The starting design is a nanobody (VHH) that sits against a patch of helices and loops on a bacterial cysteine methyltransferase, with all three CDRs in contact. The structures and the direction of each binding change are computational predictions, none confirmed by measurement.

Target sequence: MTSFFERVYEIVKEIPRGSVASYGQIAFMTGAPHCARHVGWAMRRAPEELPCHRVIMADGSFARGVDGERFRSLLSAEGVTFLPDGRVDMRKNRWRGR

Starting nanobody: QVQLVETGGGLVQPGGSLRLSCTASGFTFSKYNMNWVRQAPGKGLEWLSGISWFRGTASYADSVKGRFTISRDNAKNTLYLQMNSLQPDDTAVYFCARSSLHFAPGDLDGMAYWGQGTQVTVSS

Modelled complex:
């Protein structure tokens, strides 16, 4: 039986270079659409090799406690664009799913 | 194996200074945010200071700001804490802790690897 955290990590692995997903989007994809907060908990325990920098808030900001300098650097190198206020441009860069 | 080894603790008089070192091995030191955390007798963990991997930006808890200085030497895989104006309330075990790769310094929940700690005792 695959745990909720394992389902989250399998989805996170699939986020393409240059795309981002929100916590709510990942919760929906796990089959637990109201569990965005629990996705956040899973991400805090995520294996370091996962592309955690591609998982962000729905408004394009970074969650509290993450290394925003590292996330911004990695996303910029992947071609992700940012709004003038520093948030990720979610309209252009949000992962559309499979 | 990730290892963090603190040295430099000891007994010091109030108003004195100590410099702590933390030698890292088993990982690419320069890629990680690093922290100093302490635990006084009978108390919980208190984060003191962190230093970023990217530009070496230092941050401090209010309790130590102005008295303690964090620094790192990536060529030597070593983290430092210079502690000045020590008070009896600074008596604690001092730990070096590595932030998980995606965490900013200062988030205790994001620190998976810790040293054994070094005792600092400030005599009254």
């Amino acid at each position: 039986m695959t745990s909720f955290f394992e389902r989250v990590y399998e989805i996170v692995k699939e986020i393409p270079r240059g795309s981002v997903a929100s916590y709510g989007q990942i919760a929906f994809m796990t089959g637990a659409p109201h569990c965005a907060r629990h996705v956040g908990w899973a991400m805090r325990r995520a294996p370091e090799e996962l592309p955690c920098h591609r998982v962000i808030m729905a408004d394009g900001s970074f969650a509290r406690g993450v290394d925003g300098e590292r996330f911004r650097s990695l996303l910029s190198a992947e071609g992700v664009t940012f709004l003038p206020d520093g948030r990720v441009d979610m309209r252009k860069n949000r992962w559309r799913g499979r | 194996q990730v290892q963090l080894v603190e040295t430099g603790g000891g007994l010091v008089q109030p108003g004195g200074s100590l410099r702590l070192s933390c030698t890292a091995s088993g990982f690419t030191f320069s890629k990680y945010n690093m922290n100093w955390v302490r635990q006084a007798p009978g108390k919980g963990l208190e984060w003191l200071s962190g230093i970023s991997w990217f530009r070496g930006t230092a941050s401090y808890a209010d309790s130590v700001k102005g008295r303690f200085t964090i620094s790192r030497d990536n060529a030597k895989n070593t983290l430092y804490l210079q502690m000045n104006s020590l008070q009896p309330d600074d008596t604690a075990v001092y730990f070096c802790a590595r932030s998980s790769l995606h965490f900013a310094p200062g988030d205790l929940d994001g620190m998976a690897y810790w040293g054994q700690g070094t005792q600092v005792t400030v005599s009254s």

Numbering is sequential along each chain, not an antibody scheme. Mutations are always in the binder, and the residues they contact belong to the target. CDR1 and CDR2 gather around the target's D67, E69 and R70, while CDR3 places H102 against C52 and F71 and forms salt bridges to E48 and R44. Each design is compared with its parent, the best design so far.

The first design combines N33Q and H102I. N33 hydrogen-bonds to D67, while H102 rests against E48, C52 and F71 and bonds to the backbones of E48 and D67. The pair is predicted to be severely damaging. No reliable pose emerges, so the cause cannot be traced to either mutation.

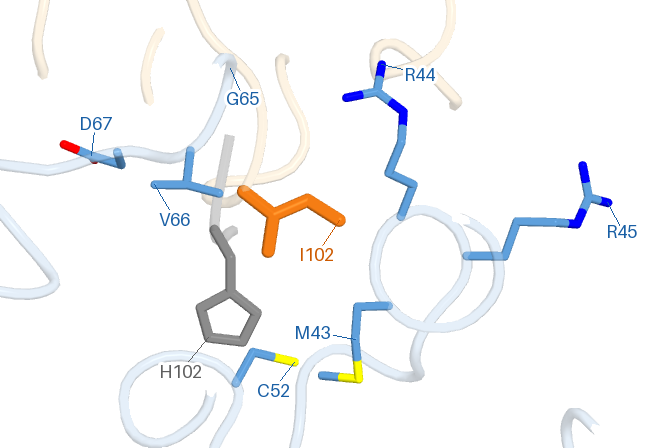
H102I laid onto the parent's pose, with the old side chain gray, the new one orange and target residues, including C52 and D67, blue. Dashes in these pictures mark polar contacts in a single prediction; the discussion ignores those that don't recur across predictions.

F103N replaces a ring that lies against the target's R44. Predicted affinity is essentially unchanged, and the parent stays. The asparagine hydrogen-bonds to the R44 backbone and the binder's D109 gains a salt bridge to R45, which may offset the lost packing.

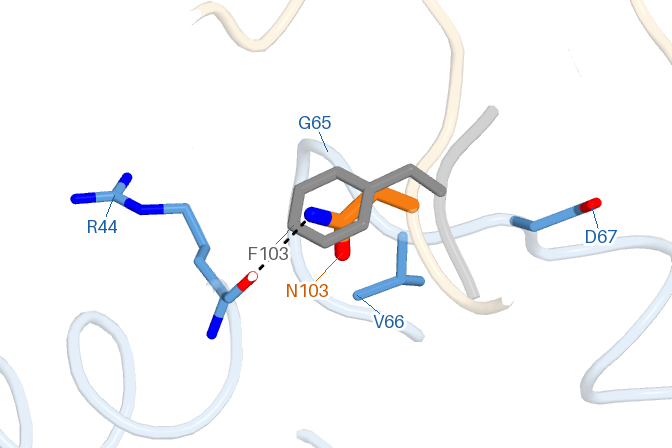
F103N beside target R44, G65 and V66.

H102F exchanges the histidine lying against E48, C52 and F71 for a nonpolar ring. This is expected to enhance affinity, and the design becomes the parent. F102 gives up the hydrogen bond to E48, keeps the backbone bond to D67, and packs against C52, H53, R70 and F71. The pocket apparently rewards hydrophobic filling more than that polar contact.

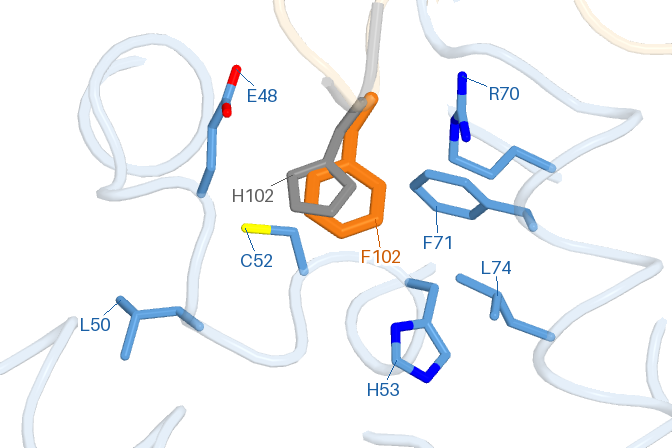
H102F among target C52, H53, R70 and F71.

F102E puts a carboxylate in place of the ring nestled against C52 and F71. The design underperforms badly in silico and cannot be placed reliably on the target. Burying a charge among those side chains is probably costly.

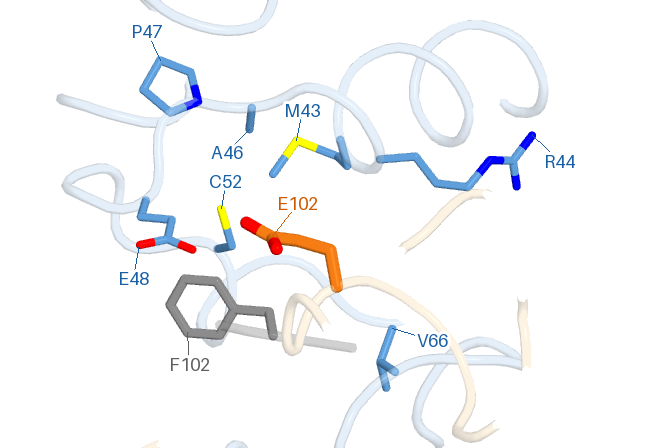
F102E laid onto the parent's pose, near target M43, E48 and C52.

L101G removes the side chain from a residue that leans on E48 and R70 and bonds to both through its backbone. The mutation is expected to reduce affinity. Glycine keeps only the bond to R70, and the binder's F102 also loses its R70 contact. New packing of S100 against E48 seems too little to compensate, and glycine may loosen the loop.

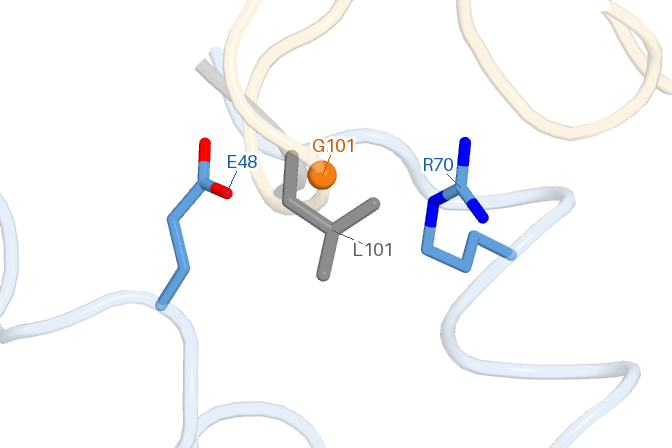
L101G with target E48 and R70.

Y32N shortens a CDR1 side chain that hydrogen-bonds to E48. The change is predicted to be tolerated, without a gain, and is not carried forward. N32 only grazes R70, suggesting that the tyrosine's bond contributes little.

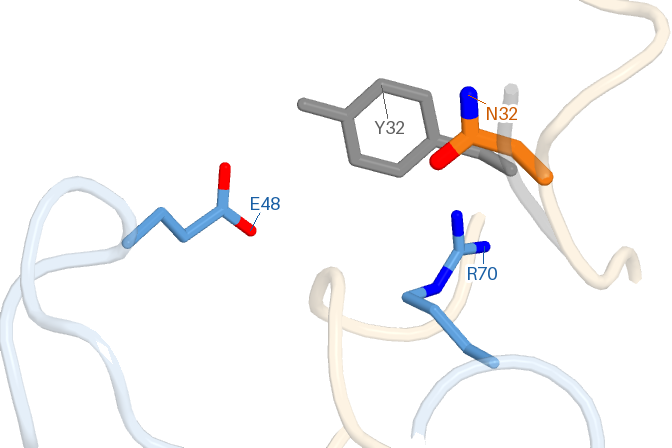
Y32N near target E48 and R70.

N33H and S52R alter the asparagine bonded to D67 and a serine in faint contact with E69. Together they are expected to reduce affinity sharply. No dependable pose is found. Disturbing the D67 bond is a possible cause, but neither mutation is tested alone.

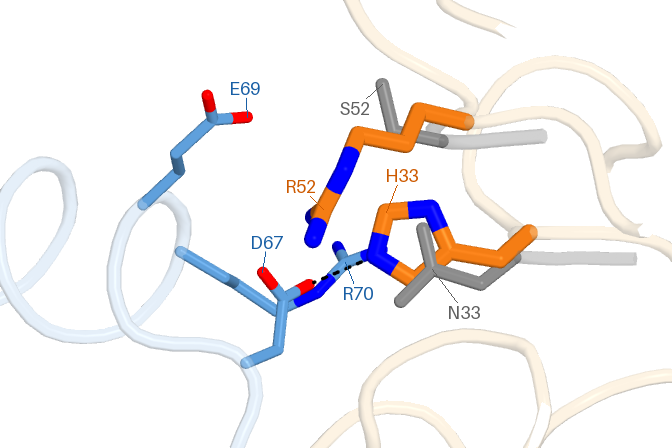
N33H and S52R beside target D67, E69 and R70.

N33M comes with R98D, changing the same partner of D67 and an arginine that forms a salt bridge with E48. In silico, this design greatly underperforms the parent, and its placement is uncertain. Methionine cannot reproduce the amide's hydrogen bond, and aspartate may repel E48, so either could be responsible.

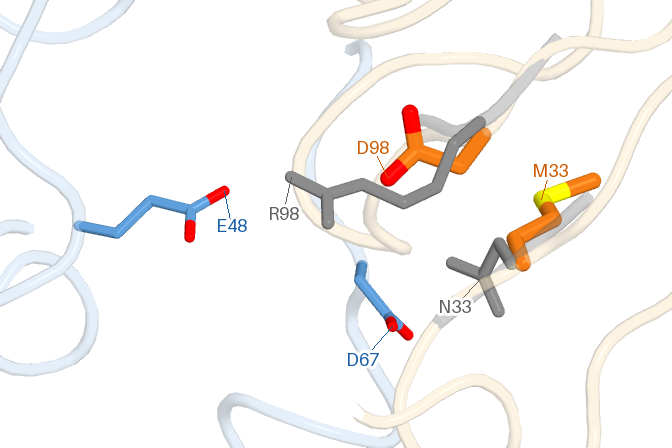
N33M and R98D laid onto the parent's pose, with target E48 and D67.

F103M and A104N change CDR3 neighbors, the first resting on R44 and the second bonded backbone to backbone with G65. The combination is predicted to be advantageous and joins H102F in the parent. M103 reaches G65 and V66 as well as R44. N104 keeps the backbone bond, packs against G65 and adds a hydrogen bond to the V66 backbone. Both may help CDR3 follow this target loop more closely.

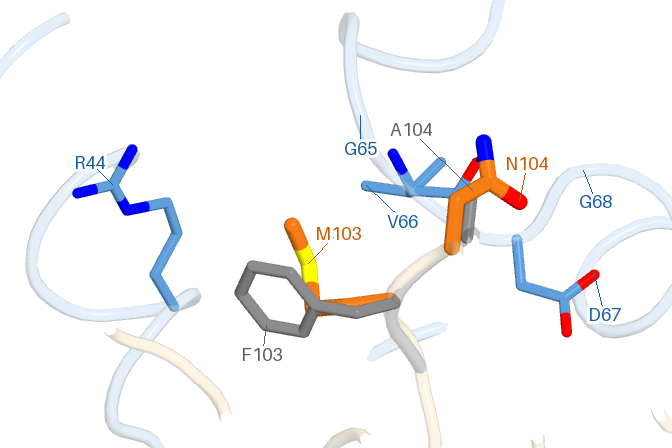
F103M and A104N along target R44, G65 and V66.

W53E and L101N replace two side chains that lie against R70; the tryptophan also bonds to D67, and the leucine also contacts E48. The prediction is a large reduction in affinity, with no trustworthy pose. Stripping nonpolar cover from R70 while bringing an acid toward D67 is a plausible explanation.

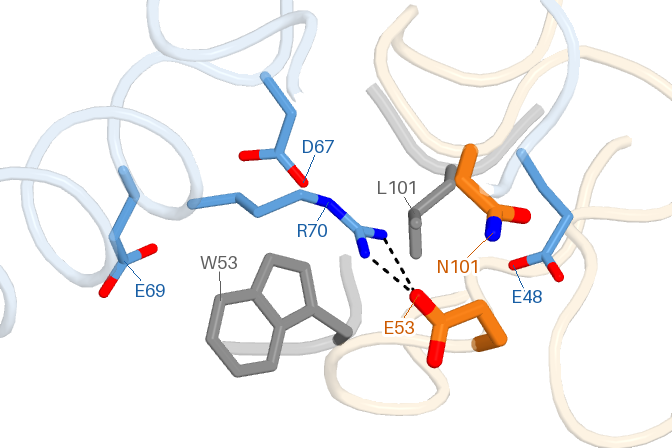
L101N and W53E around target E48, D67 and R70.

K31D reverses the charge of a residue that bonds to R70 through its backbone. The design performs on a par with the parent in silico and is not kept. That bond survives, as expected of a main-chain contact, although the binder's D109 loses its salt bridge to R44.

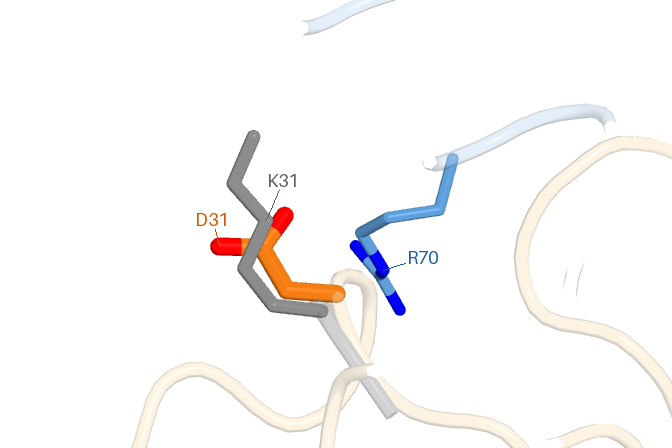
K31D beside target R70.

Y32R, W53D and F102I change the tyrosine on E48, the tryptophan on D67 and R70, and the ring in the C52 pocket. The set is predicted to be highly damaging. R32 forms a salt bridge with E48 and D53 forms one with R70, but D53 also sits near the like-charged D67. I102 touches M43, C52 and F71 while losing H53 and R70. Repulsion and poorer packing probably outweigh the new bridges.

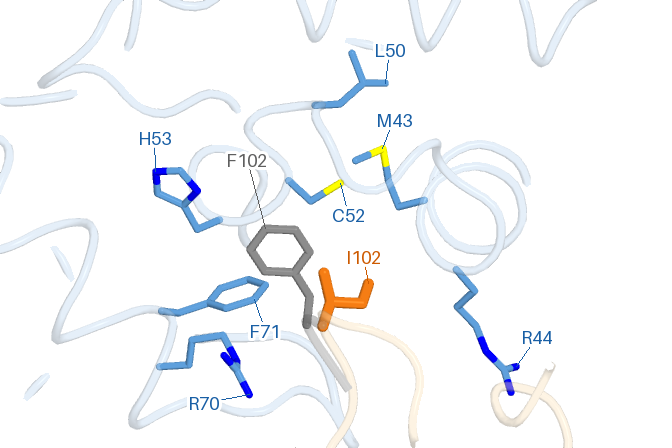
F102I among target M43, C52, H53 and F71.

K31Q, W53D and L101R all affect residues that contact R70, with W53 also on D67 and L101 on E48. Affinity is expected to fall steeply. Q31 keeps its backbone bond, and D53 again pairs with R70 at the price of approaching D67. R101 holds on to E48 but brings positive charge close to R70. These like-charge pairings are likely contributors, and the binder's F54 also loses contact with E69.

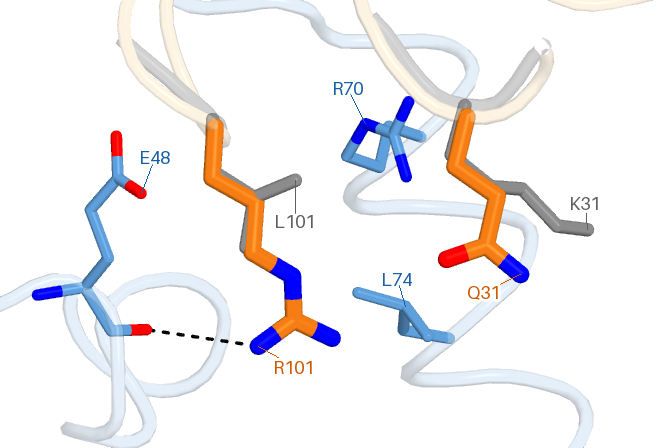
L101R and K31Q with target E48, R70 and L74.

Y32L, W53E and D107W replace the tyrosine bonded to E48, the tryptophan spanning D67 and R70, and an aspartate that only brushes R44 in this parent. The design underperforms in silico. L32 has no stable partner and E53 hardly reaches R70. W107 spreads over R44, R64 and G65, apparently without making up for those losses.

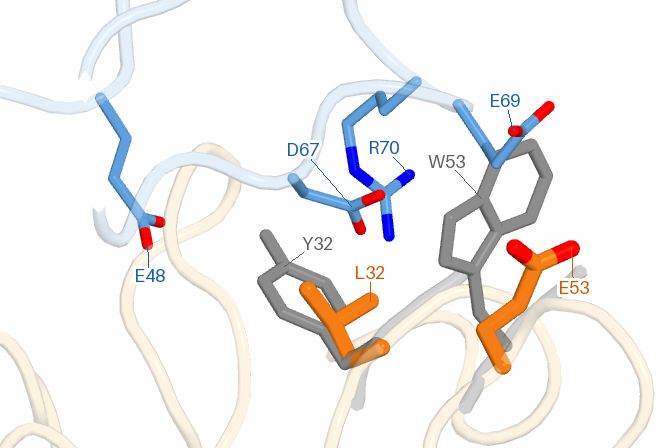
W53E and Y32L near target E48, D67 and R70.

N33I, F54Y and F102W change the amide bonded to D67, the ring resting on E69 and the ring in the pocket. They are predicted to be very damaging together. Yet I33 still touches D67, Y54 stays on E69, and W102 keeps the pocket contacts and adds L74. The contacts explain little here, beyond the lost hydrogen bond at position 33, though tryptophan may also crowd the pocket.

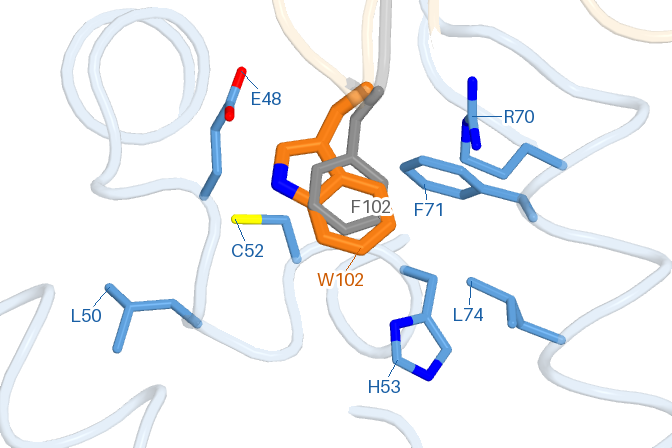
F102W among target C52, F71 and L74.

N33R and F102V lengthen the side chain bonded to D67 and shrink the one against C52, H53, R70 and F71. The result underperforms by a wide margin in silico and has no well-defined pose. Arginine may not fit where asparagine does, and valine probably underfills the pocket.

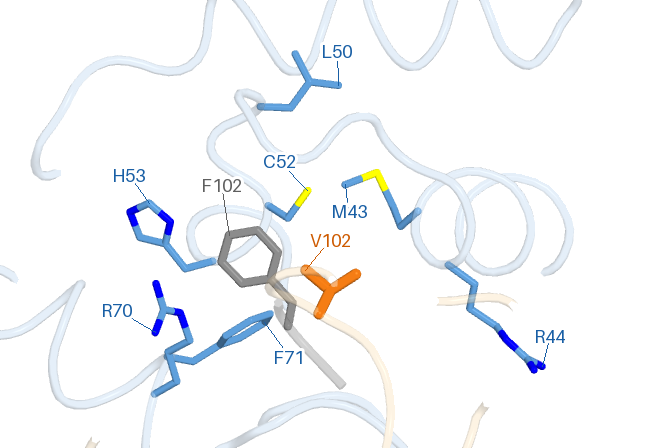
F102V near target C52, H53 and F71.

W53F, A58T and S100G alter the tryptophan on D67 and R70, an alanine with no lasting target contact, and a serine at the edge of E48. This combination is expected to reduce affinity. F53 still lies against R70 but cannot donate a hydrogen bond to D67. T58 and G100 gain nothing, and the binder's M103 slips off V66. The missing bond is a likely cause, though it is not isolated.

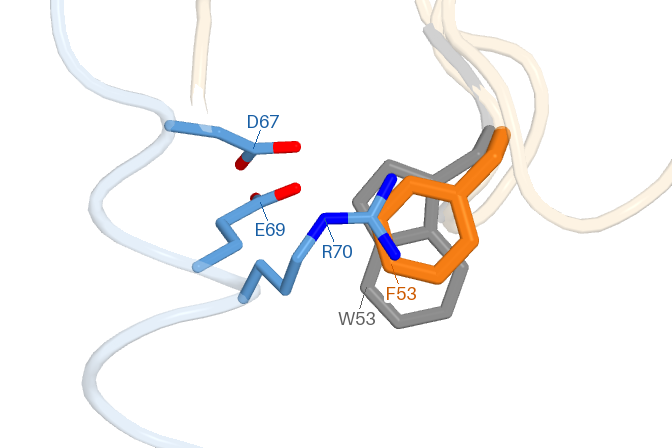
W53F beside target D67, E69 and R70.

S52R, S100R and L101Y enlarge a serine with no steady partner, the serine that skims E48, and the leucine on E48 and R70. The design outperforms its parent in silico and is kept. R52 forms salt bridges with D67 and E69. R100 bonds to the backbones of R44 and A46 and lies along R45 and E48. Y101 retains the leucine's contacts, reaches L74 and bonds to the backbones of L50 and C52. The binder's Y32 loses its bond to E48, and F102 trades H53 and R70 for A46 and E48. Complementary charge and wider coverage probably account for the gain, which cannot be assigned to one mutation.

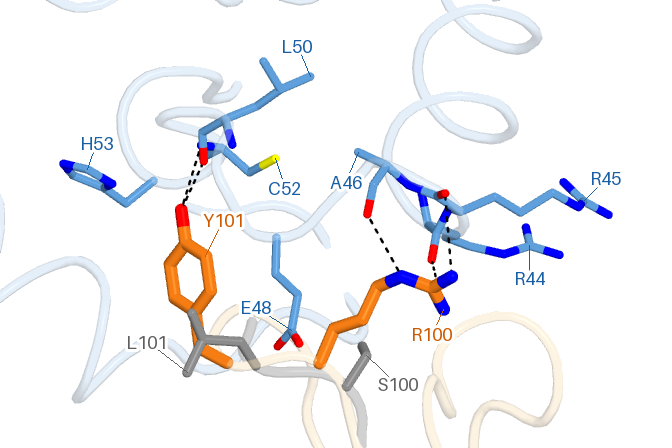
L101Y and S100R with target R44, A46, E48, L50 and C52.

This last design is the best overall and far outperforms the start in silico, with a confidently modelled interface. It carries S52R, S100R, L101Y, H102F, F103M and A104N.

Final nanobody: QVQLVETGGGLVQPGGSLRLSCTASGFTFSKYNMNWVRQAPGKGLEWLSGIRWFRGTASYADSVKGRFTISRDNAKNTLYLQMNSLQPDDTAVYFCARSRYFMNPGDLDGMAYWGQGTQVTVSS

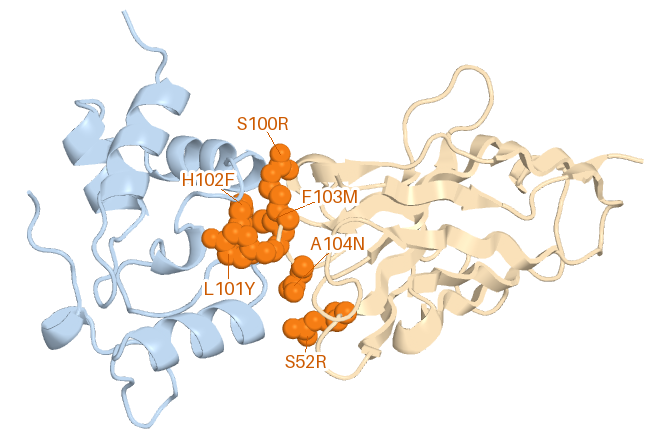
The final complex, with the target pale blue, the binder pale orange and side chains that differ from the start as orange spheres.

Against this target, the predictions favor an interface centered on binder positions 100 to 104. Phenylalanine at 102, in the pocket by the target's C52 and F71, is the only gain shown by a single mutation. Position 101 needs bulk against E48 and R70, as leucine or tyrosine provides. Methionine at 103 with asparagine at 104 suits the loop at G65 and V66. Arginines at 52 and 100 are favored alongside Y101, the first meeting the acidic D67 and E69 and the second reaching target backbone.

The predictions also favor keeping the binder's N33 and W53, both hydrogen-bonded to D67: every design that alters either underperforms, though always with other mutations present. Positions 31 and 32 look more permissive. They argue against an acid at 102 and glycine at 101 and, less directly, against branched aliphatic residues or tryptophan at 102, acids at 53 or 98, and positive charge beside the target's R70.